The starting design is an antibody Fv set against a nuclear transport factor 2 family protein from a Deltaproteobacteria bacterium.

Target: MSAHEELKRATDQILAAASKGDFGPLVTALDDEVEVFSEDVPYRFDGRESYLAFLQIAAAGAESTTISFHQSSCRAISETTGVINSYHRLAATPKGGGMPRVQCGRTTLVLAKRGSQWKIVSAHFSPLPKE

Starting design: VH: QVQLQQSGADLVRPGASVKLSCTASGFTFKDYSMHWVKQRPEQGLEWIGRIDPDDGKTKYAPKFQDKATLTADTSSNTAYLQLSSLTSEDTAVYYCGRNYFLDSWGQGTTLTVSS VL: DIVMTQSQKLMSTSVGDRVSITCKASQIIGYKLAWYQQKPGQSPKPLIYLASKRFTGVPDRFTGSGSGTDFTLTINNVQSDDLADYFCLQTDSYPFTFGAGTKLELK

Numbering runs sequentially along each chain. The heavy-chain CDR-H3 lies against a target helix bearing E49, S50, A53, F54, Q56 and I57, while the light chain reaches the neighbouring loop, from D40 to D46. All structures and changes in binding described here are predictions, not measurements. Each variant is built on and compared with the reference, the best design so far.

What happens with light-chain D92K, which reverses a CDR-L3 charge that has no lasting contact with the target? It is expected to help, and becomes the reference. The lysine makes no lasting contact either, so contacts do not explain the gain. A positive charge may simply suit a site carrying the target's D40, D46 and E49.

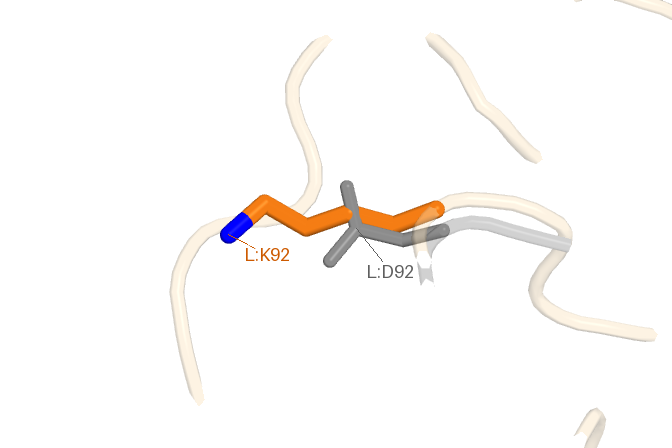
Light-chain D92K, with the old side chain gray and the new orange; target residues, blue in these close-ups, are too distant to appear. The close-ups each come from a single predicted structure, whose polar contacts are dashed; only those that persist from model to model count as bonds in the text.

Does heavy-chain Y100, resting on the target's E49 and S50, need the hydroxyl that Y100F removes? Predicted binding is about the same, and the reference stays. Phenylalanine touches the same residues, suggesting that the ring does the work.

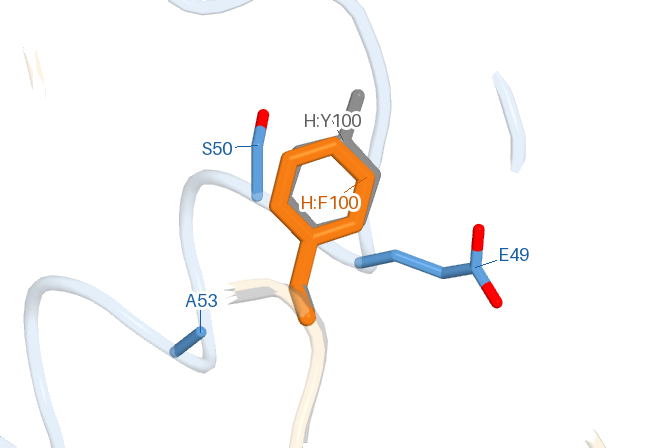
Heavy-chain Y100F with target E49, S50 and A53.

How does light-chain G30Y/K32W/Y49W fare? G30 grazes the target's Y43, K32 forms a salt bridge with its D46, and the framework's Y49 lies against its F54 and I57. The set is expected to hurt. Y30 meets Y43, W32 trades the salt bridge for contact with F45 and S50, and W49 keeps its partners. The target's F54 gains light-chain L50 but loses heavy-chain F101 and light-chain K53, so the added bulk may disturb the fit.

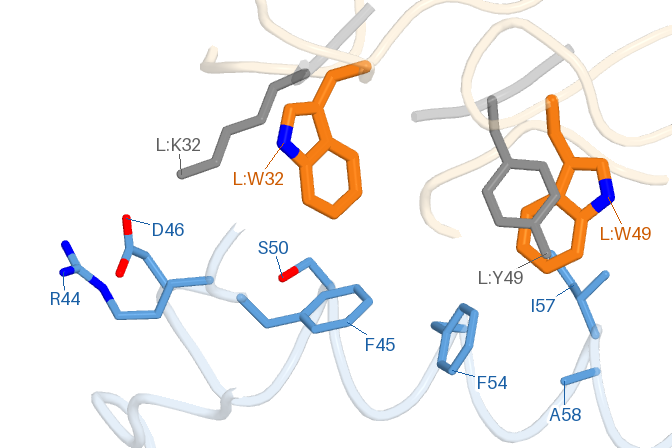
Light-chain Y49W and K32W with target R44, F45, D46, S50, F54, I57 and A58.

What about heavy-chain F101V with light-chain Y31M/K32E? F101 covers the target's S50, A53, F54 and I57, Y31 touches its P42 and Y43, and K32 pairs with its D46. This is expected to hurt greatly, and no reliable pose emerges. Losing rings and placing an acid near D46 are both plausible causes, but cannot be separated.

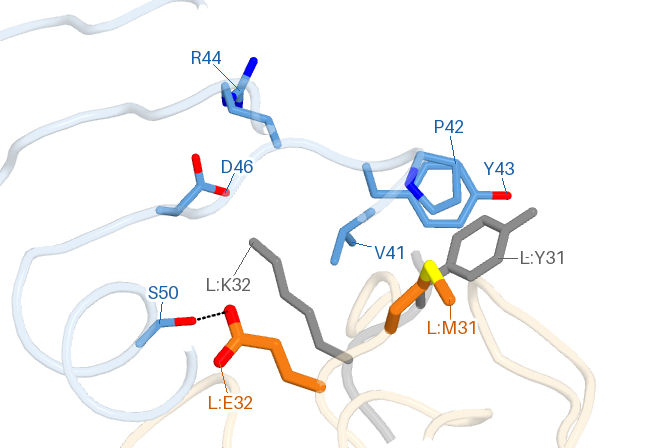
Light-chain Y31M and K32E with target V41, P42, Y43, R44, D46 and S50.

How does the interface respond to heavy-chain D31L/F101S with light-chain K32I? D31 hydrogen-bonds through its backbone to the target's Q56, while F101 covers the helix and K32 pairs with the target's D46. A large loss is predicted, again without a dependable pose. Serine could hardly fill the space of the F101 ring, though the other mutations may share the blame.

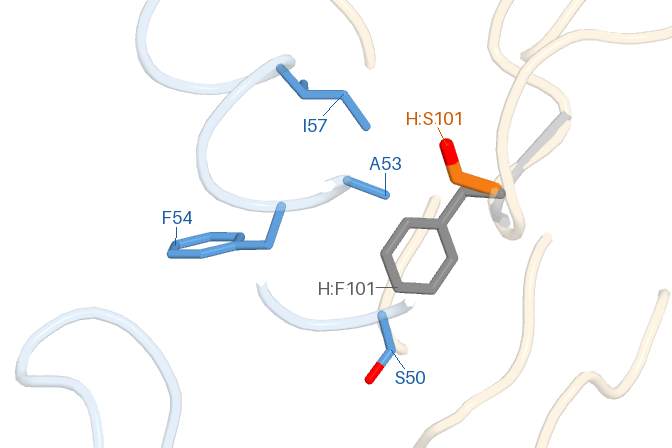
Heavy-chain F101S, overlaid on the earlier design's pose, with target S50, A53, F54 and I57.

What if heavy-chain D55N/Y100F joins light-chain Y31H? D55, in CDR-H2, has no stable target contact, Y100 rests on the target's E49 and S50, and Y31 touches its P42 and Y43. The combination is expected to help and becomes the reference. N55 stays out of contact, F100 keeps its partners, and H31 retains Y43. Light-chain K32 lies closer against the target's D46, while heavy-chain D103 slips from its I57. Y100F alone was neutral, which points to the other mutations or their combination; shedding another negative charge may contribute.

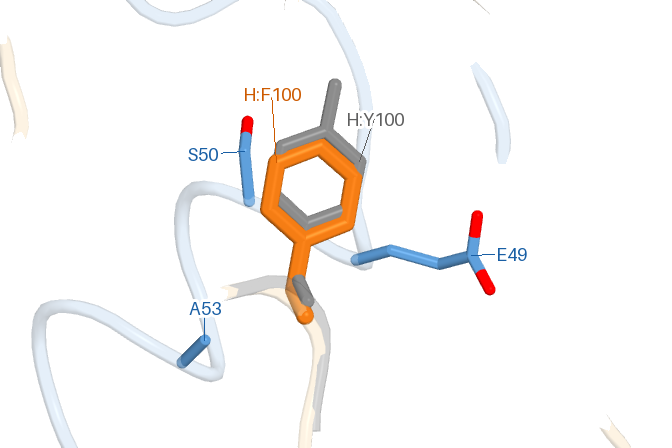
Heavy-chain Y100F with target E49, S50 and A53.

What does K53N do in the light-chain CDR-L2, where the lysine leans on the target's V41? It is expected to hurt. Asparagine hardly reaches V41, so lysine's length probably matters, and perhaps its charge near the target's D40.

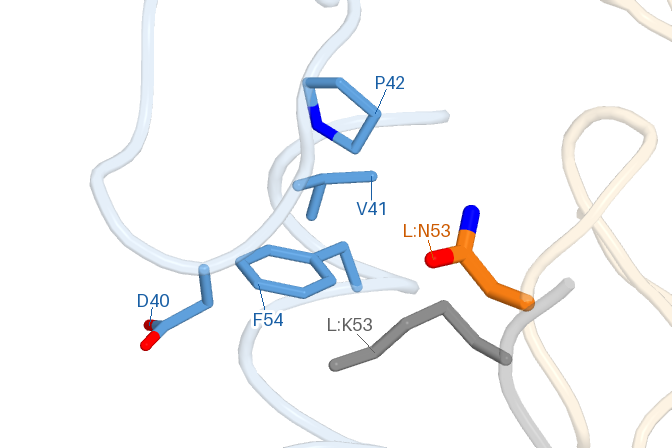
Light-chain K53N with target D40, V41, P42 and F54.

Light-chain Y94 both touches and hydrogen-bonds to the target's E49, so how does Y94R compare? The mutation is expected to hurt. Arginine forms a salt bridge with E49 but loses the ring's packing, and heavy-chain F101 leaves the target's S50. Since heavy-chain R50 already pairs with E49, another positive charge may add less than the tyrosine supplied.

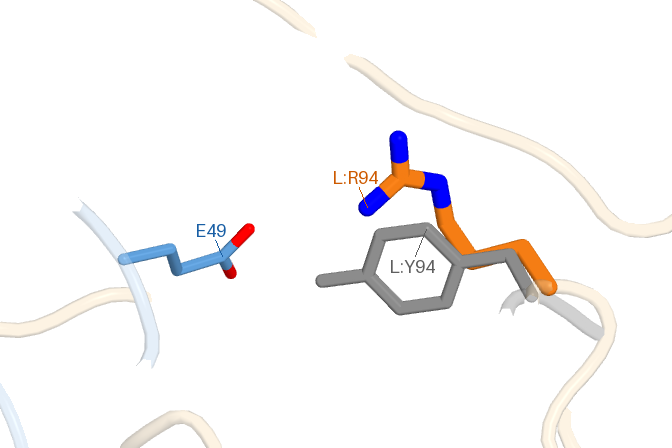
Light-chain Y94R with target E49.

Does one extra methylene matter in heavy-chain D103E, where the aspartate only brushes the target's I57? It is expected to help, and this variant becomes the reference. Glutamate settles against I57, although heavy-chain N99 loses touch with the target's A53 and light-chain F55 eases off I57. With the charge unchanged, longer reach is the likely benefit.

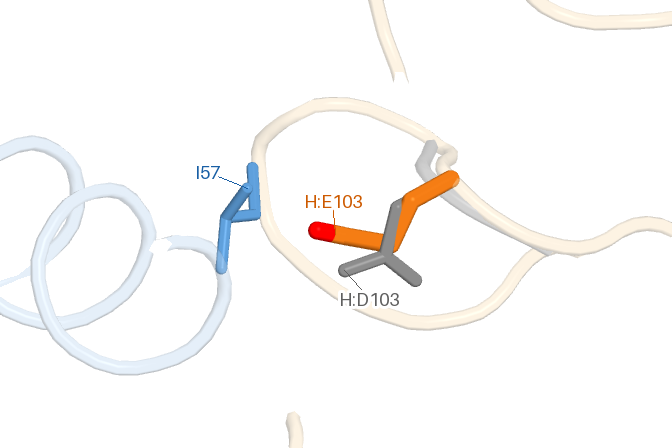
Heavy-chain D103E with target I57.

What follows from light-chain K32N, replacing the lysine that lies against the target's D46 and forms a salt bridge with it? Little change is predicted, so the reference stands. N32 has no lasting contact, but light-chain K92 takes over the salt bridge. Light-chain H31 also hydrogen-bonds to the backbone of the target's R44, and light-chain S67 meets its Y43. These contacts probably compensate.

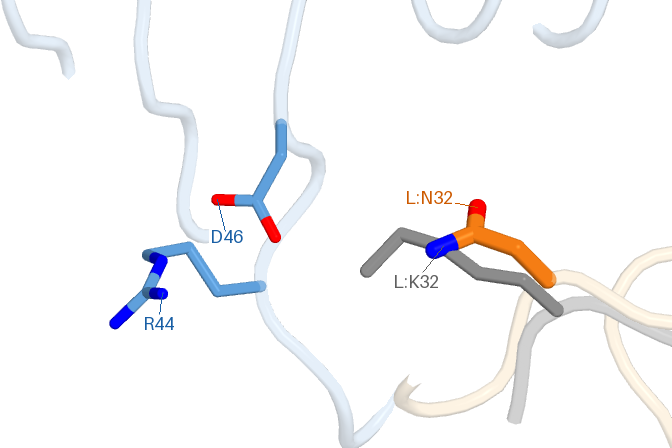
Light-chain K32N with target R44 and D46.

Can methionine stand in for the ring on the target's E49 and S50, as in heavy-chain F100M? The swap is expected to hurt badly. M100 touches both and adds A53, yet heavy-chain F101 loses the target's S50 and F54, and light-chain K32 loosens against its D46. A rigid ring, whether tyrosine or phenylalanine, may hold the neighbouring loop residues in place.

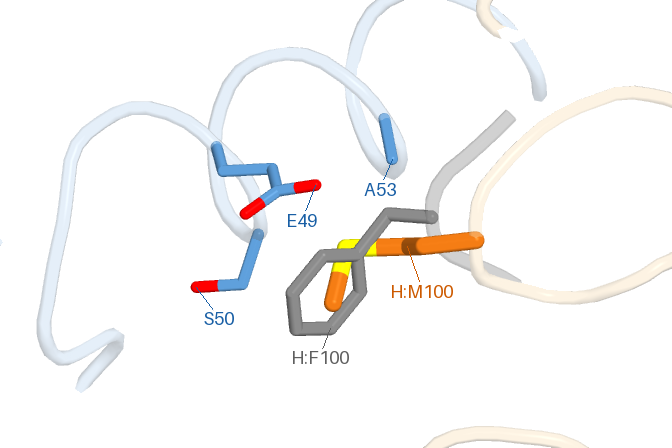
Heavy-chain F100M with target E49, S50 and A53.

Where does heavy-chain R50E with light-chain F55I/Y94I lead? R50 forms a salt bridge with the target's E49, Y94 touches and hydrogen-bonds to that same glutamate, and F55 skims the target's I57. Together they are expected to hurt severely, and the complex cannot be modelled with confidence. E49 would lose both polar partners and face a like charge, a plausible cause, though no mutation is isolated.

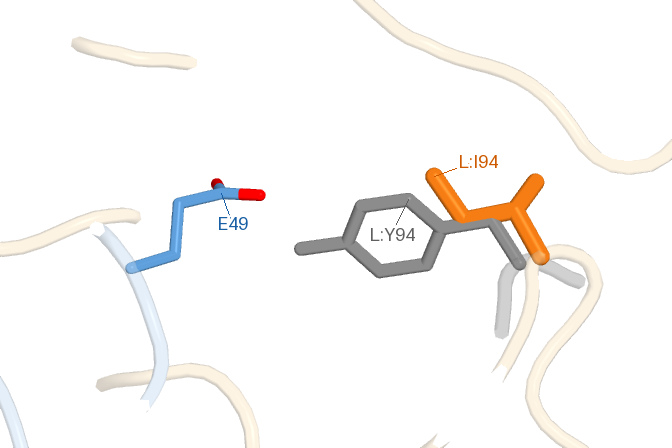
Light-chain Y94I, overlaid on the earlier design's pose, with target E49.

What does heavy-chain D31A change, at a residue whose backbone hydrogen-bonds to the target's Q56? Predicted binding barely moves, and the mutation is not kept. Alanine makes the same bond, and light-chain S67 picks up the target's Y43. A backbone contact evidently need not depend on the aspartate side chain.

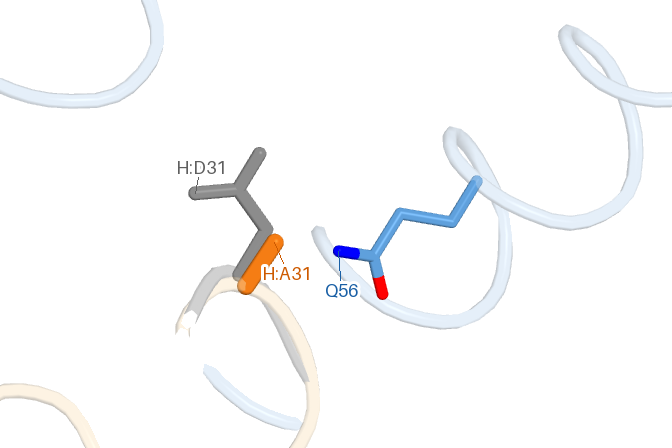
Heavy-chain D31A with target Q56.

And next door in CDR-H1, what of heavy-chain Y32L, where tyrosine lies against the target's Q56? This is expected to hurt greatly. Leucine touches the target's Q56 and L52, and light-chain F55 regains its I57, but the backbone bond from heavy-chain D31 to Q56 disappears. The flat ring may help align that bond.

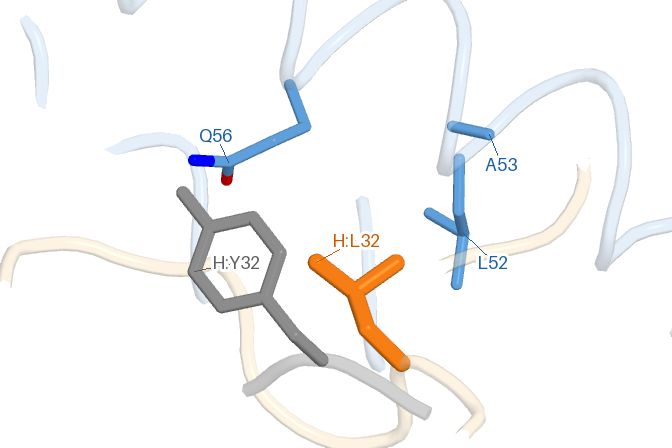
Heavy-chain Y32L with target L52, A53 and Q56.

How does heavy-chain N99Y do, putting a ring where asparagine hydrogen-bonds to the target's Q56? It is expected to hurt by a wide margin. Tyrosine contacts the target's E49 and A53, and light-chain F55 reaches its I57, but Q56 loses its bonds to both this position and heavy-chain D31. Heavy-chain F101 also leaves the target's S50, and light-chain K53 its V41. The ring probably crowds a spot suited to a small polar residue.

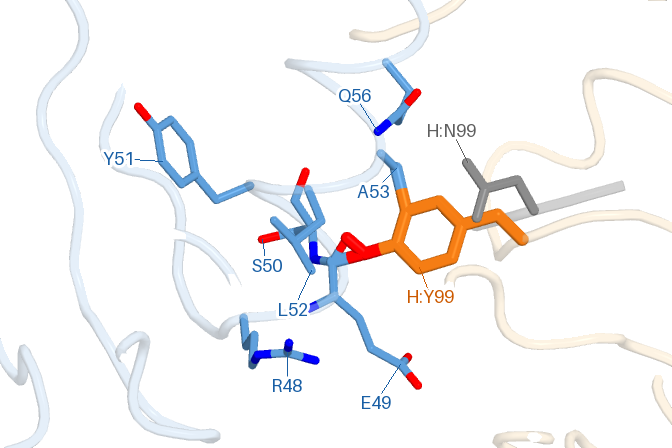
Heavy-chain N99Y with target R48, E49, S50, Y51, L52, A53 and Q56.

What comes of heavy-chain Y32H/F101M with light-chain F55N? Y32 rests on the target's Q56, F101 covers its S50, A53 and F54, and F55 grazes its I57. The trio is expected to hurt greatly and yields no trustworthy pose. Every variant replacing F101 has ended this way, which suggests the ring matters, but each carries other mutations too.

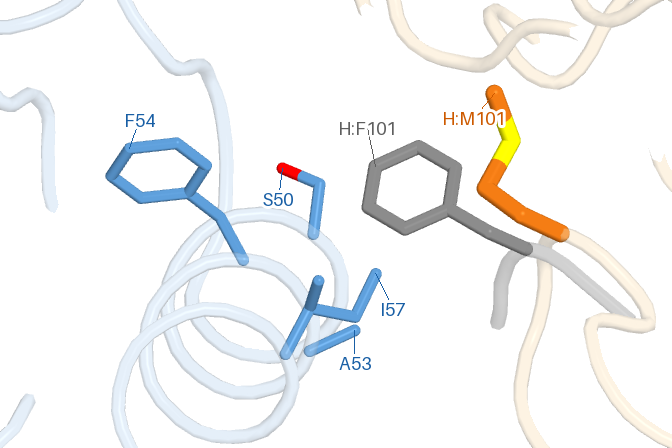
Heavy-chain F101M, overlaid on the earlier design's pose, with target S50, A53, F54 and I57.

The best design overall carries heavy-chain D55N/Y100F/D103E and light-chain Y31H/D92K. It is predicted to bind far better than the start, with a confidently modelled interface.

Final design: VH: QVQLQQSGADLVRPGASVKLSCTASGFTFKDYSMHWVKQRPEQGLEWIGRIDPDNGKTKYAPKFQDKATLTADTSSNTAYLQLSSLTSEDTAVYYCGRNFFLESWGQGTTLTVSS VL: DIVMTQSQKLMSTSVGDRVSITCKASQIIGHKLAWYQQKPGQSPKPLIYLASKRFTGVPDRFTGSGSGTDFTLTINNVQSDDLADYFCLQTKSYPFTFGAGTKLELK

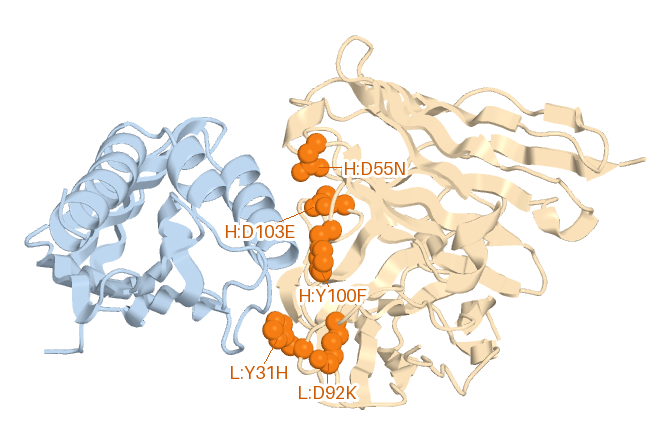
The whole final complex, with the target pale blue, the binder pale orange and the side chains that differ from the start as orange spheres.

Against the target's helix, the predictions favor an aromatic ring at heavy-chain 100, probably phenylalanine at 101, and glutamate at 103 to reach the target's I57. The target's Q56 is best served by heavy-chain N99, Y32 and the backbone of residue 31, and its E49 by heavy-chain R50 and light-chain Y94.

Along the target's loop, they favor the long light-chain K53 beside V41 and a lysine within reach of D46, from light-chain 32 or 92. Light-chain H31 and L50 cover the target's Y43 and F45, though neither is tested alone, and fewer acids at the binder's margins appear useful.

The predictions argue against replacing the central rings with aliphatic side chains, forcing bulk into heavy-chain 99, and probably placing acids opposite the target's D46 or E49. A new contact tends to be a poor bargain when it displaces those already holding the target's F54 and Q56.